The target is an AbiEi antitoxin from Streptomycetaceae, part of a type IV toxin-antitoxin system. The binding site has two main walls. One is a long helix lined with leucines and alanines, and the other is a more polar helical surface that runs from an acidic patch to a cluster of arginines. A proline-rich loop also borders the site.

The target sequence, which may be one domain of the full protein: MAGLQAQHDETTARASELRDRIQDLTAALAETEARLADLATTAKVIAELAPAGGEDPDPPETNTVYQAIVNAFNQHSDQVFRARELHELLGMPTDEASVNITRSRLGRLTRQGFLTQPGRGRYQKRT

The starting design, a 64-residue minibinder with two helices: NKALKELREFLRDFLRNSRNYIRKIKKSKGKERKKIIKDFRKFLRYFKADFKYIKKQVKKALSQ

The two are predicted to dock like this:
């Protein structure tokens, strides 16, 4: 009898903890979506002041780009890369926007433990 | 907590880059300003695609 009640109590505590985590993540997602929408509106208004050229191509699939980055570091596991150098290696566009996106992605891979950052803006595969 | 940290850092990266673009736009004129605006629009489109990917990964984690 005591063992079954303790197991039930422990399961209830885990469910409550998961519910709190879900609420926190849901709030963070909603905040990020709102900030993205606000800045997209601002960029749209500003862009109406510049004559439009042709439309830029759709962004490549995020998963595909992460795979290409991971493969490049696996193939060059002792090399240090800057984001622009990685783009030159992979034949990707070297404009400021494209490179800035990769800097964000490299930061994420570093936080996930795949890369290290031996210097500012320099990344290497973690051994 | 790792997923929450990832979302917070993603938001920080987004806001930092966006503030830098807006500052550069304010300081520029003519052809240079138009180029920076075009770069900013591209950045926003690509960052939204990355956010969709991260959101999908977080939702997968929550359903398990």
């Amino acid at each position: 009898m005591a063992g079954l009640q303790a197991q039930h109590d422990e399961t209830t505590a885990r469910a409550s903890e998961l519910r709190d985590r879900i609420q926190d993540l849901t709030a963070a997602l909603a905040e990020t979506e709102a900030r993205l929408a606000d800045l997209a509106t601002t960029a749209k208004v500003i862009a109406e002041l510049a004559p439009a050229g042709g439309e830029d191509p759709d962004p490549p699939e995020t998963n595909t780009v992460y795979q290409a980055i991971v493969n490049a570091f696996n193939q060059h596991s002792d090399q240090v890369f800057r984001a622009r150098e990685l783009h030159e290696l992979l034949g990707m566009p070297t404009d400021e926007a494209s490179v800035n996106i990769t800097r964000s992605r490299l930061g994420r891979l570093t936080r996930q433990g795949f890369l290290t950052q031996p210097g500012r803006g320099r990344y290497q595969k973690r051994t | 907590n790792k997923a929450l940290k990832e979302l917070r850092e993603f938001l920080r990266d987004f806001l930092r880059n966006s503030r830098n673009y807006i500052r550069k736009i304010k300081k520029s004129k003519g052809k240079e300003r138009k180029k920076i605006i075009k770069d900013f629009r591209k950045f926003l489109r690509y960052f939204k695609a990355d956010f969709k990917y991260i959101k999908k990964q977080v939702k997968k984690a929550l359903s398990q």

All structures and binding effects here are computed estimates, and none has been tested in the lab.

At the start, binder residues such as L7, L11, F14 and F51 rest on the target's long helix, while the binder's E6 and D50 pair with arginines on the other wall. Each variant is made from the best design so far and compared with it.

The first variant is F51H+L62F, both in the binder's second helix. F51 lies against target L29, T32, E33 and L36, and L62 against target I22 and L25. In this variant, the binder's predicted hold on the target is about the same, so the starting design stays. H51 only grazes target E33, and F62 finds no lasting partner. Contacts gained elsewhere, including binder L15 against target L39, may offset the lost packing.

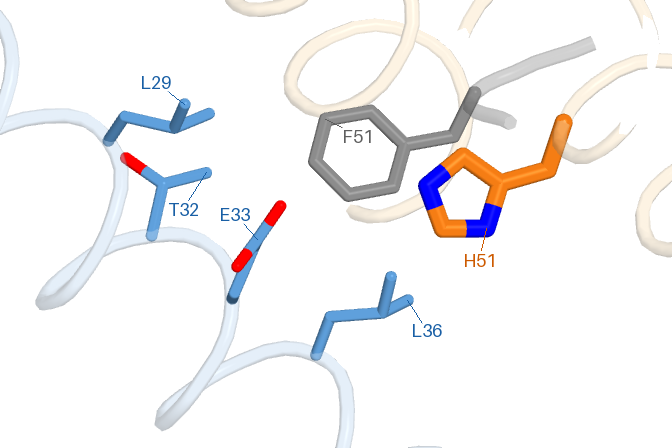
F51H beside target L29, T32, E33 and L36, with the old side chain in gray, the new one in orange and the target's residues in blue. The close-ups each come from a single predicted structure, whose polar contacts are dashed; a bond that most other predictions lack is treated as absent in the text.

L7M changes a first-helix leucine that touches target A28 and L29. Its modeled effect on binding is roughly neutral, and it is not kept. The methionine only brushes target L29, while binder L11 picks up target L36. Small adjustments along the helix seem able to absorb this exchange of one hydrophobic side chain for another.

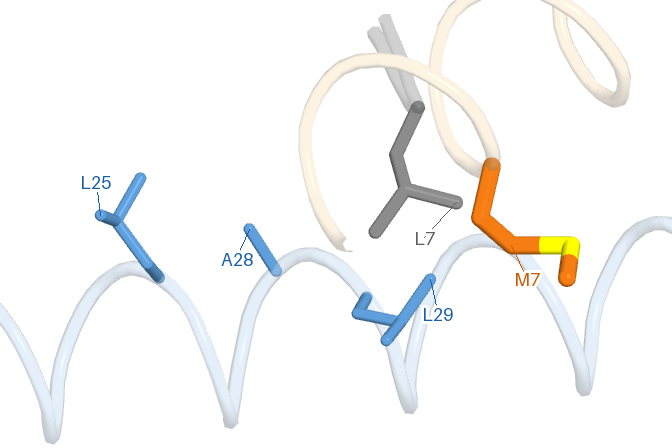
L7M with target L25, A28 and L29.

E6D shortens a first-helix glutamate that forms salt bridges with target R108 and R111. The variant is predicted to outperform the starting design and becomes the best design so far. Aspartate keeps both bridges and also packs against R108, while binder D13 gains its own bridge to target R111. With one less methylene group, aspartate may hold the arginines closer and give up less flexibility to do so.

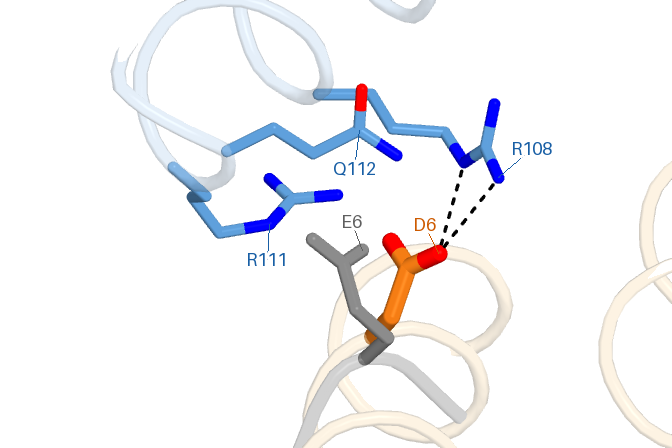
E6D with target R108, R111 and Q112.

With D6 in place, K55M replaces a second-helix lysine that lies against target E33 and pairs with its charge. K55M is expected to bind about as well as the best design so far and is set aside. The uncharged methionine makes no consistent contact with the target. The lost bridge may be worth little, as is common for ion pairs that compete with water.

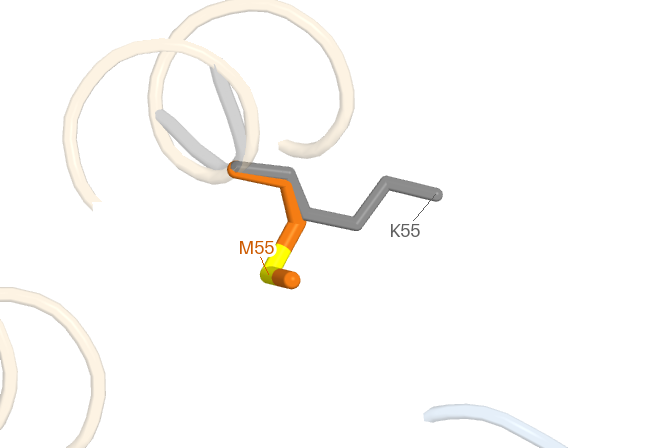
K55M, with the old binder laid onto the new pose and no target residue near enough to draw.

K55H puts histidine in place of the same partner of target E33. The prediction is a near tie, and lysine stays. Histidine also fails to settle against the target, which supports the idea that this salt bridge is dispensable.

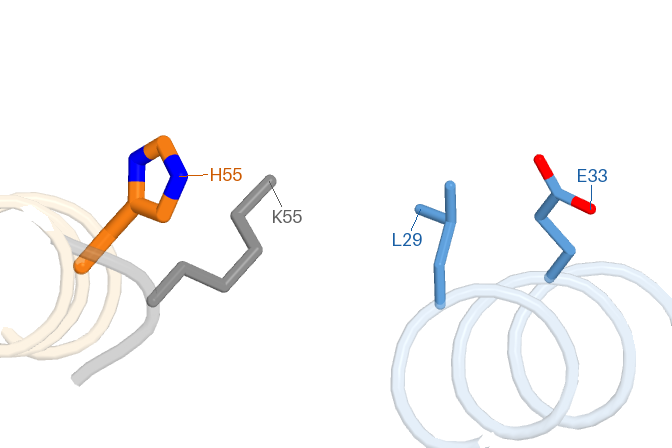
K55H with target L29 and E33.

D6E+L15N restores glutamate opposite target R108 and R111 and puts asparagine where binder L15 touches target L39. In this variant, the modeled hold on the target is far weaker, and neither substitution is kept. E6 now only skims target R108 and Q112, and binder D13 loses its bridge to target R111. N15 hydrogen-bonds to target R35. Undoing E6D probably contributes, but glutamate did form both bridges in the starting design, so losing the leucine may matter too.

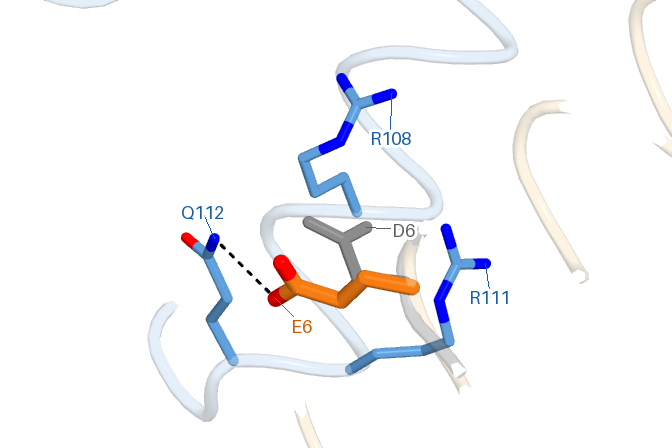
D6E with target R108, R111 and Q112.

D50E lengthens a second-helix aspartate that hydrogen-bonds to target T62 and forms a salt bridge with target R105. The computed effect is a reduction in binding, so D50 remains. Glutamate keeps the bridge and packs against target I101 and R105, but its hydrogen bond moves to target Y66. Elsewhere, binder D13 loses target R111 and binder Y21 loses target N100. Fitting in the longer side chain may nudge the binder away from those partners.

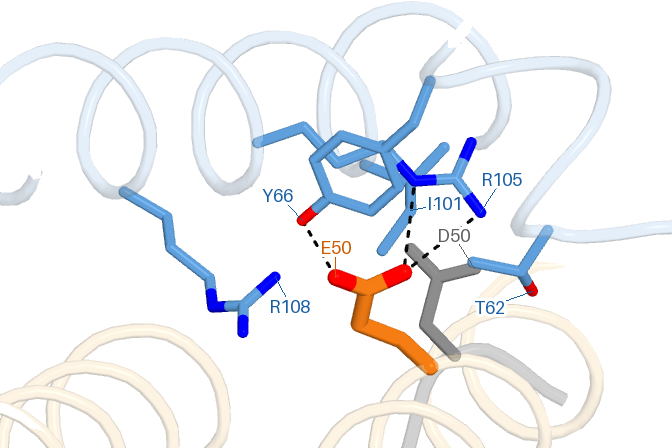
D50E among target T62, Y66, I101, R105 and R108.

L15E+K42H alters both helices. L15 rests on target L39, while K42 forms a salt bridge with target D95, touches A97 and hydrogen-bonds to S98. The variant's predicted binding falls far short of the best design so far, and it is dropped. E15 pairs with target R35, and H42 turns to hydrogen-bond with target D56. These new polar contacts apparently cannot replace the leucine's packing and the lysine's network, although the cost cannot be divided between the two substitutions.

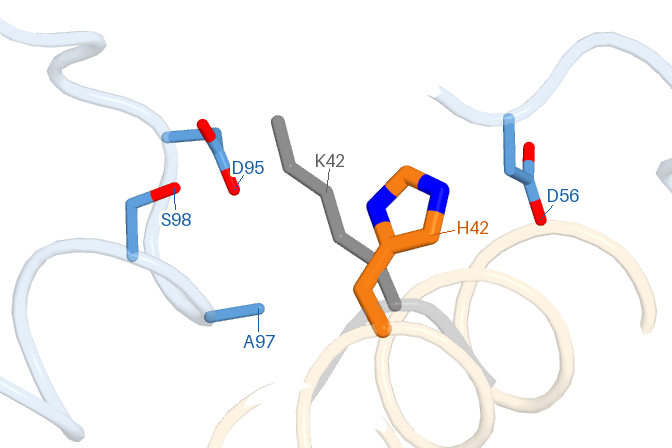
K42H with target D56, D95, A97 and S98.

D39E extends a second-helix aspartate that nestles against target E96 and A97 and hydrogen-bonds to the A97 backbone, close to the negative charge of target D95. Relative to the best design so far, it is expected to bind far worse, and aspartate stays. Glutamate retains the backbone bond and the like-charged neighbor but loses the packing, and several contacts elsewhere go too. A short side chain probably makes this bond while letting the two surfaces sit closer together.

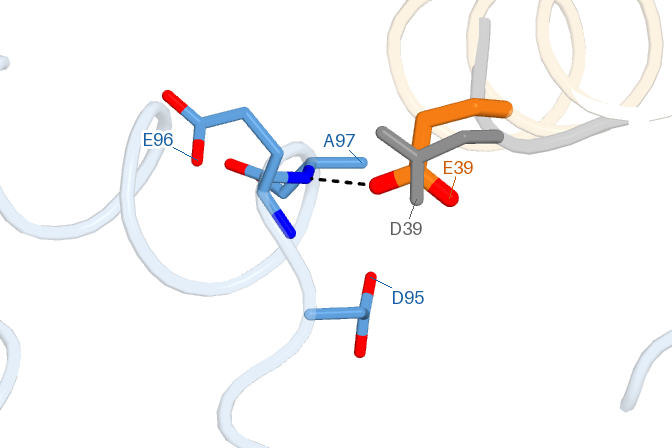
D39E with target D95, E96 and A97.

F47I replaces an aromatic ring in the middle of the second helix that touches target I101. The result is a large loss of predicted affinity, so phenylalanine is retained. Isoleucine still touches I101, so the local contact does not explain the drop. Binder L15, I37 and K42 each lose some packing, hinting that the ring's bulk helps position the helices.

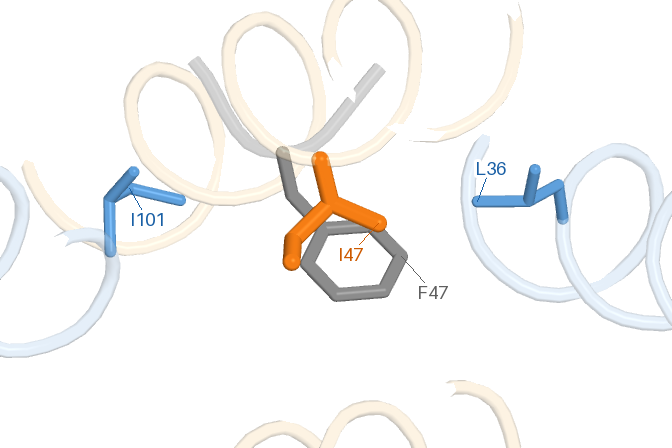
F47I with target L36 and I101.

D6N swaps the aspartate paired with target R108 and R111 for a neutral side chain of nearly the same shape. In this variant, the predicted grip on the target is far weaker, and D6 stays. Asparagine loses both bridges and makes only glancing contact with target Q112. A new bridge from binder E9 to target R111 does not rescue it. Taken with E6D, this suggests that position 6 needs a negative charge and works best with it on a short side chain.

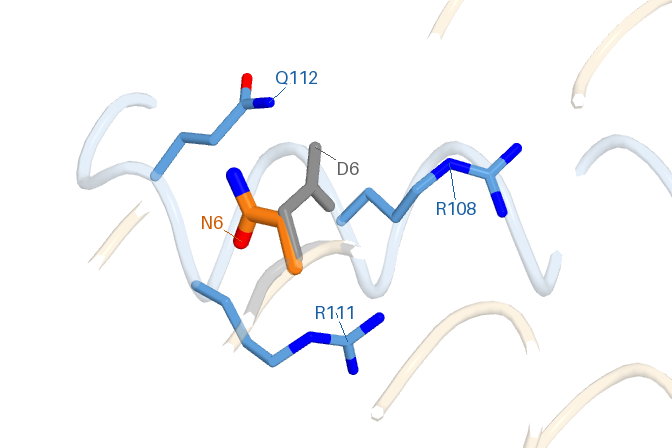
D6N with target R108, R111 and Q112.

Y46L changes a second-helix tyrosine that lies against target I101 and the loop prolines P59 and P60. Its modeled effect on binding is an improvement, and it joins E6D in the best design so far. Leucine keeps target P59 and I101 and lets go of P60, so the contacts offer no clear explanation. A compact hydrophobic side chain may fit this space more easily, and leucine also favors helix formation.

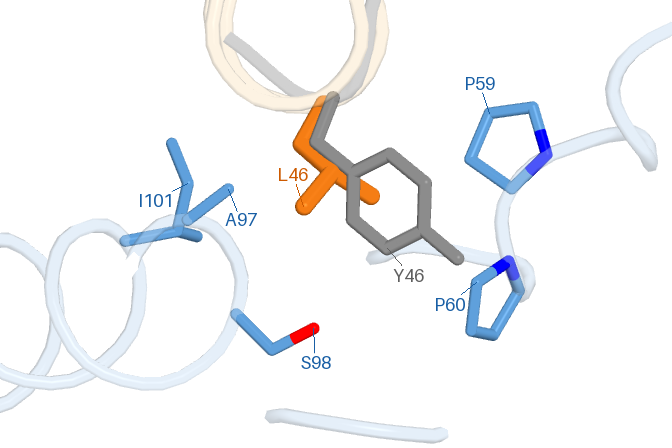
Y46L among target P59, P60, A97, S98 and I101.

D39F+I54Q puts a large ring in place of the aspartate near target D95, and a polar amide in place of the isoleucine resting on target R108. The variant is predicted to underperform the best design so far by a wide margin and is discarded. The model cannot place this binder reliably, so there are no new contacts to interpret. Crowding at position 39 and lost hydrophobic packing at 54 are both plausible causes.

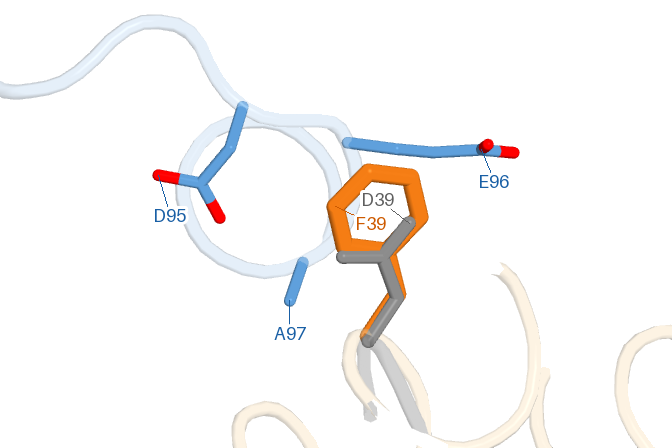
D39F near target D95, E96 and A97, with the variant laid onto the earlier design's pose.

N1S changes the binder's first residue, which sits outside the helices and just brushes target R21. It is expected to bind much like the best design so far and is not adopted. Serine has no stable target contact, and this tip of the chain is probably too peripheral to matter much.

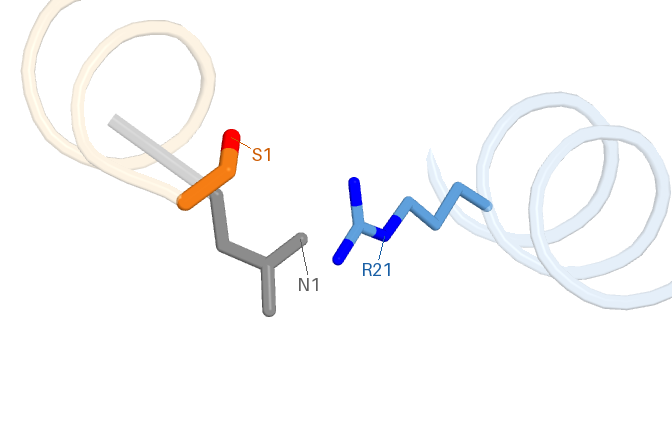
N1S with target R21.

I54Y places an aromatic side chain where the second-helix isoleucine meets target R108. Predicted affinity drops sharply, and isoleucine stays. Tyrosine still packs against R108 and adds a hydrogen bond to target Y66, but binder Q57 loses its hydrogen bond to target R108. The larger ring may disturb the fit around an arginine that binder D6 also relies on.

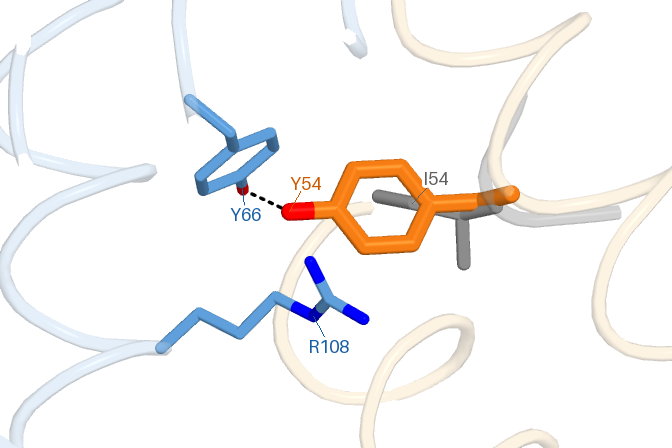
I54Y with target Y66 and R108.

L15V+F43Y trims the leucine now touching target R35 and L39 and adds a hydroxyl to the ring lying on target A97, N100 and I101. In this variant, the computed hold on the target is stronger, and both substitutions are kept. V15 scarcely reaches target L39, while Y43 keeps the ring's partners. Binder F10 and D13 gain packing against target S104, and binder F47 against target I101. The pair may seat the binder more snugly on that target helix, but neither substitution is tried alone, so neither can take the credit.

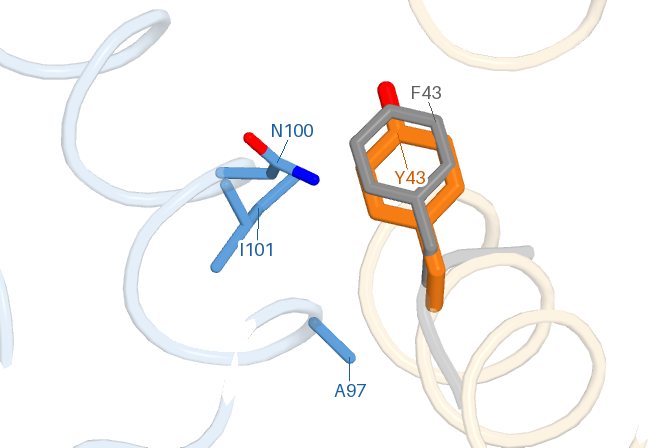
F43Y with target A97, N100 and I101.

The best design overall is E6D+L15V+F43Y+Y46L. It is predicted to bind far better than the starting design, and its interface is modeled with confidence.

Its sequence: NKALKDLREFLRDFVRNSRNYIRKIKKSKGKERKKIIKDFRKYLRLFKADFKYIKKQVKKALSQ

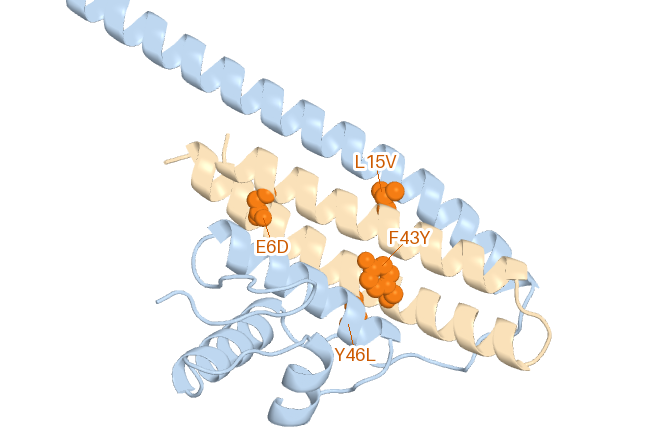
The whole final complex, with the target in pale blue, the binder in pale orange and the side chains that differ from the start as orange spheres.

Against this target, the predictions favor short acidic side chains at three binder positions: D6 facing target R108 and R111, D50 facing target T62 and R105, and D39 at the backbone of target A97. Glutamate fares worse at each, so reach appears to matter along with charge. Around target I101, they favor a largely hydrophobic cluster of F47, a compact L46 and an aromatic residue at 43, where tyrosine does well in combination with V15. Isoleucine suits position 54 beside target R108, and K42 is worth keeping for its links to target D95 and S98, although that evidence comes from a double substitution.

Along the target's long helix, the favored design keeps a nonpolar face that includes binder L7, L11, F14, I37 and F40. Positions 1, 7, 51, 55 and 62 tolerate the substitutions tried, without gaining from them. The predictions argue against neutralizing D6, lengthening the three aspartates, trading the F47 ring for isoleucine or putting a bulky ring at 54. They also call for caution with polar residues at 15 and 54 and with a ring at 39, each seen only in double substitutions that fare far worse. A new hydrogen bond or salt bridge is not enough to recommend a variant, since several of those with the weakest predicted binding gain one.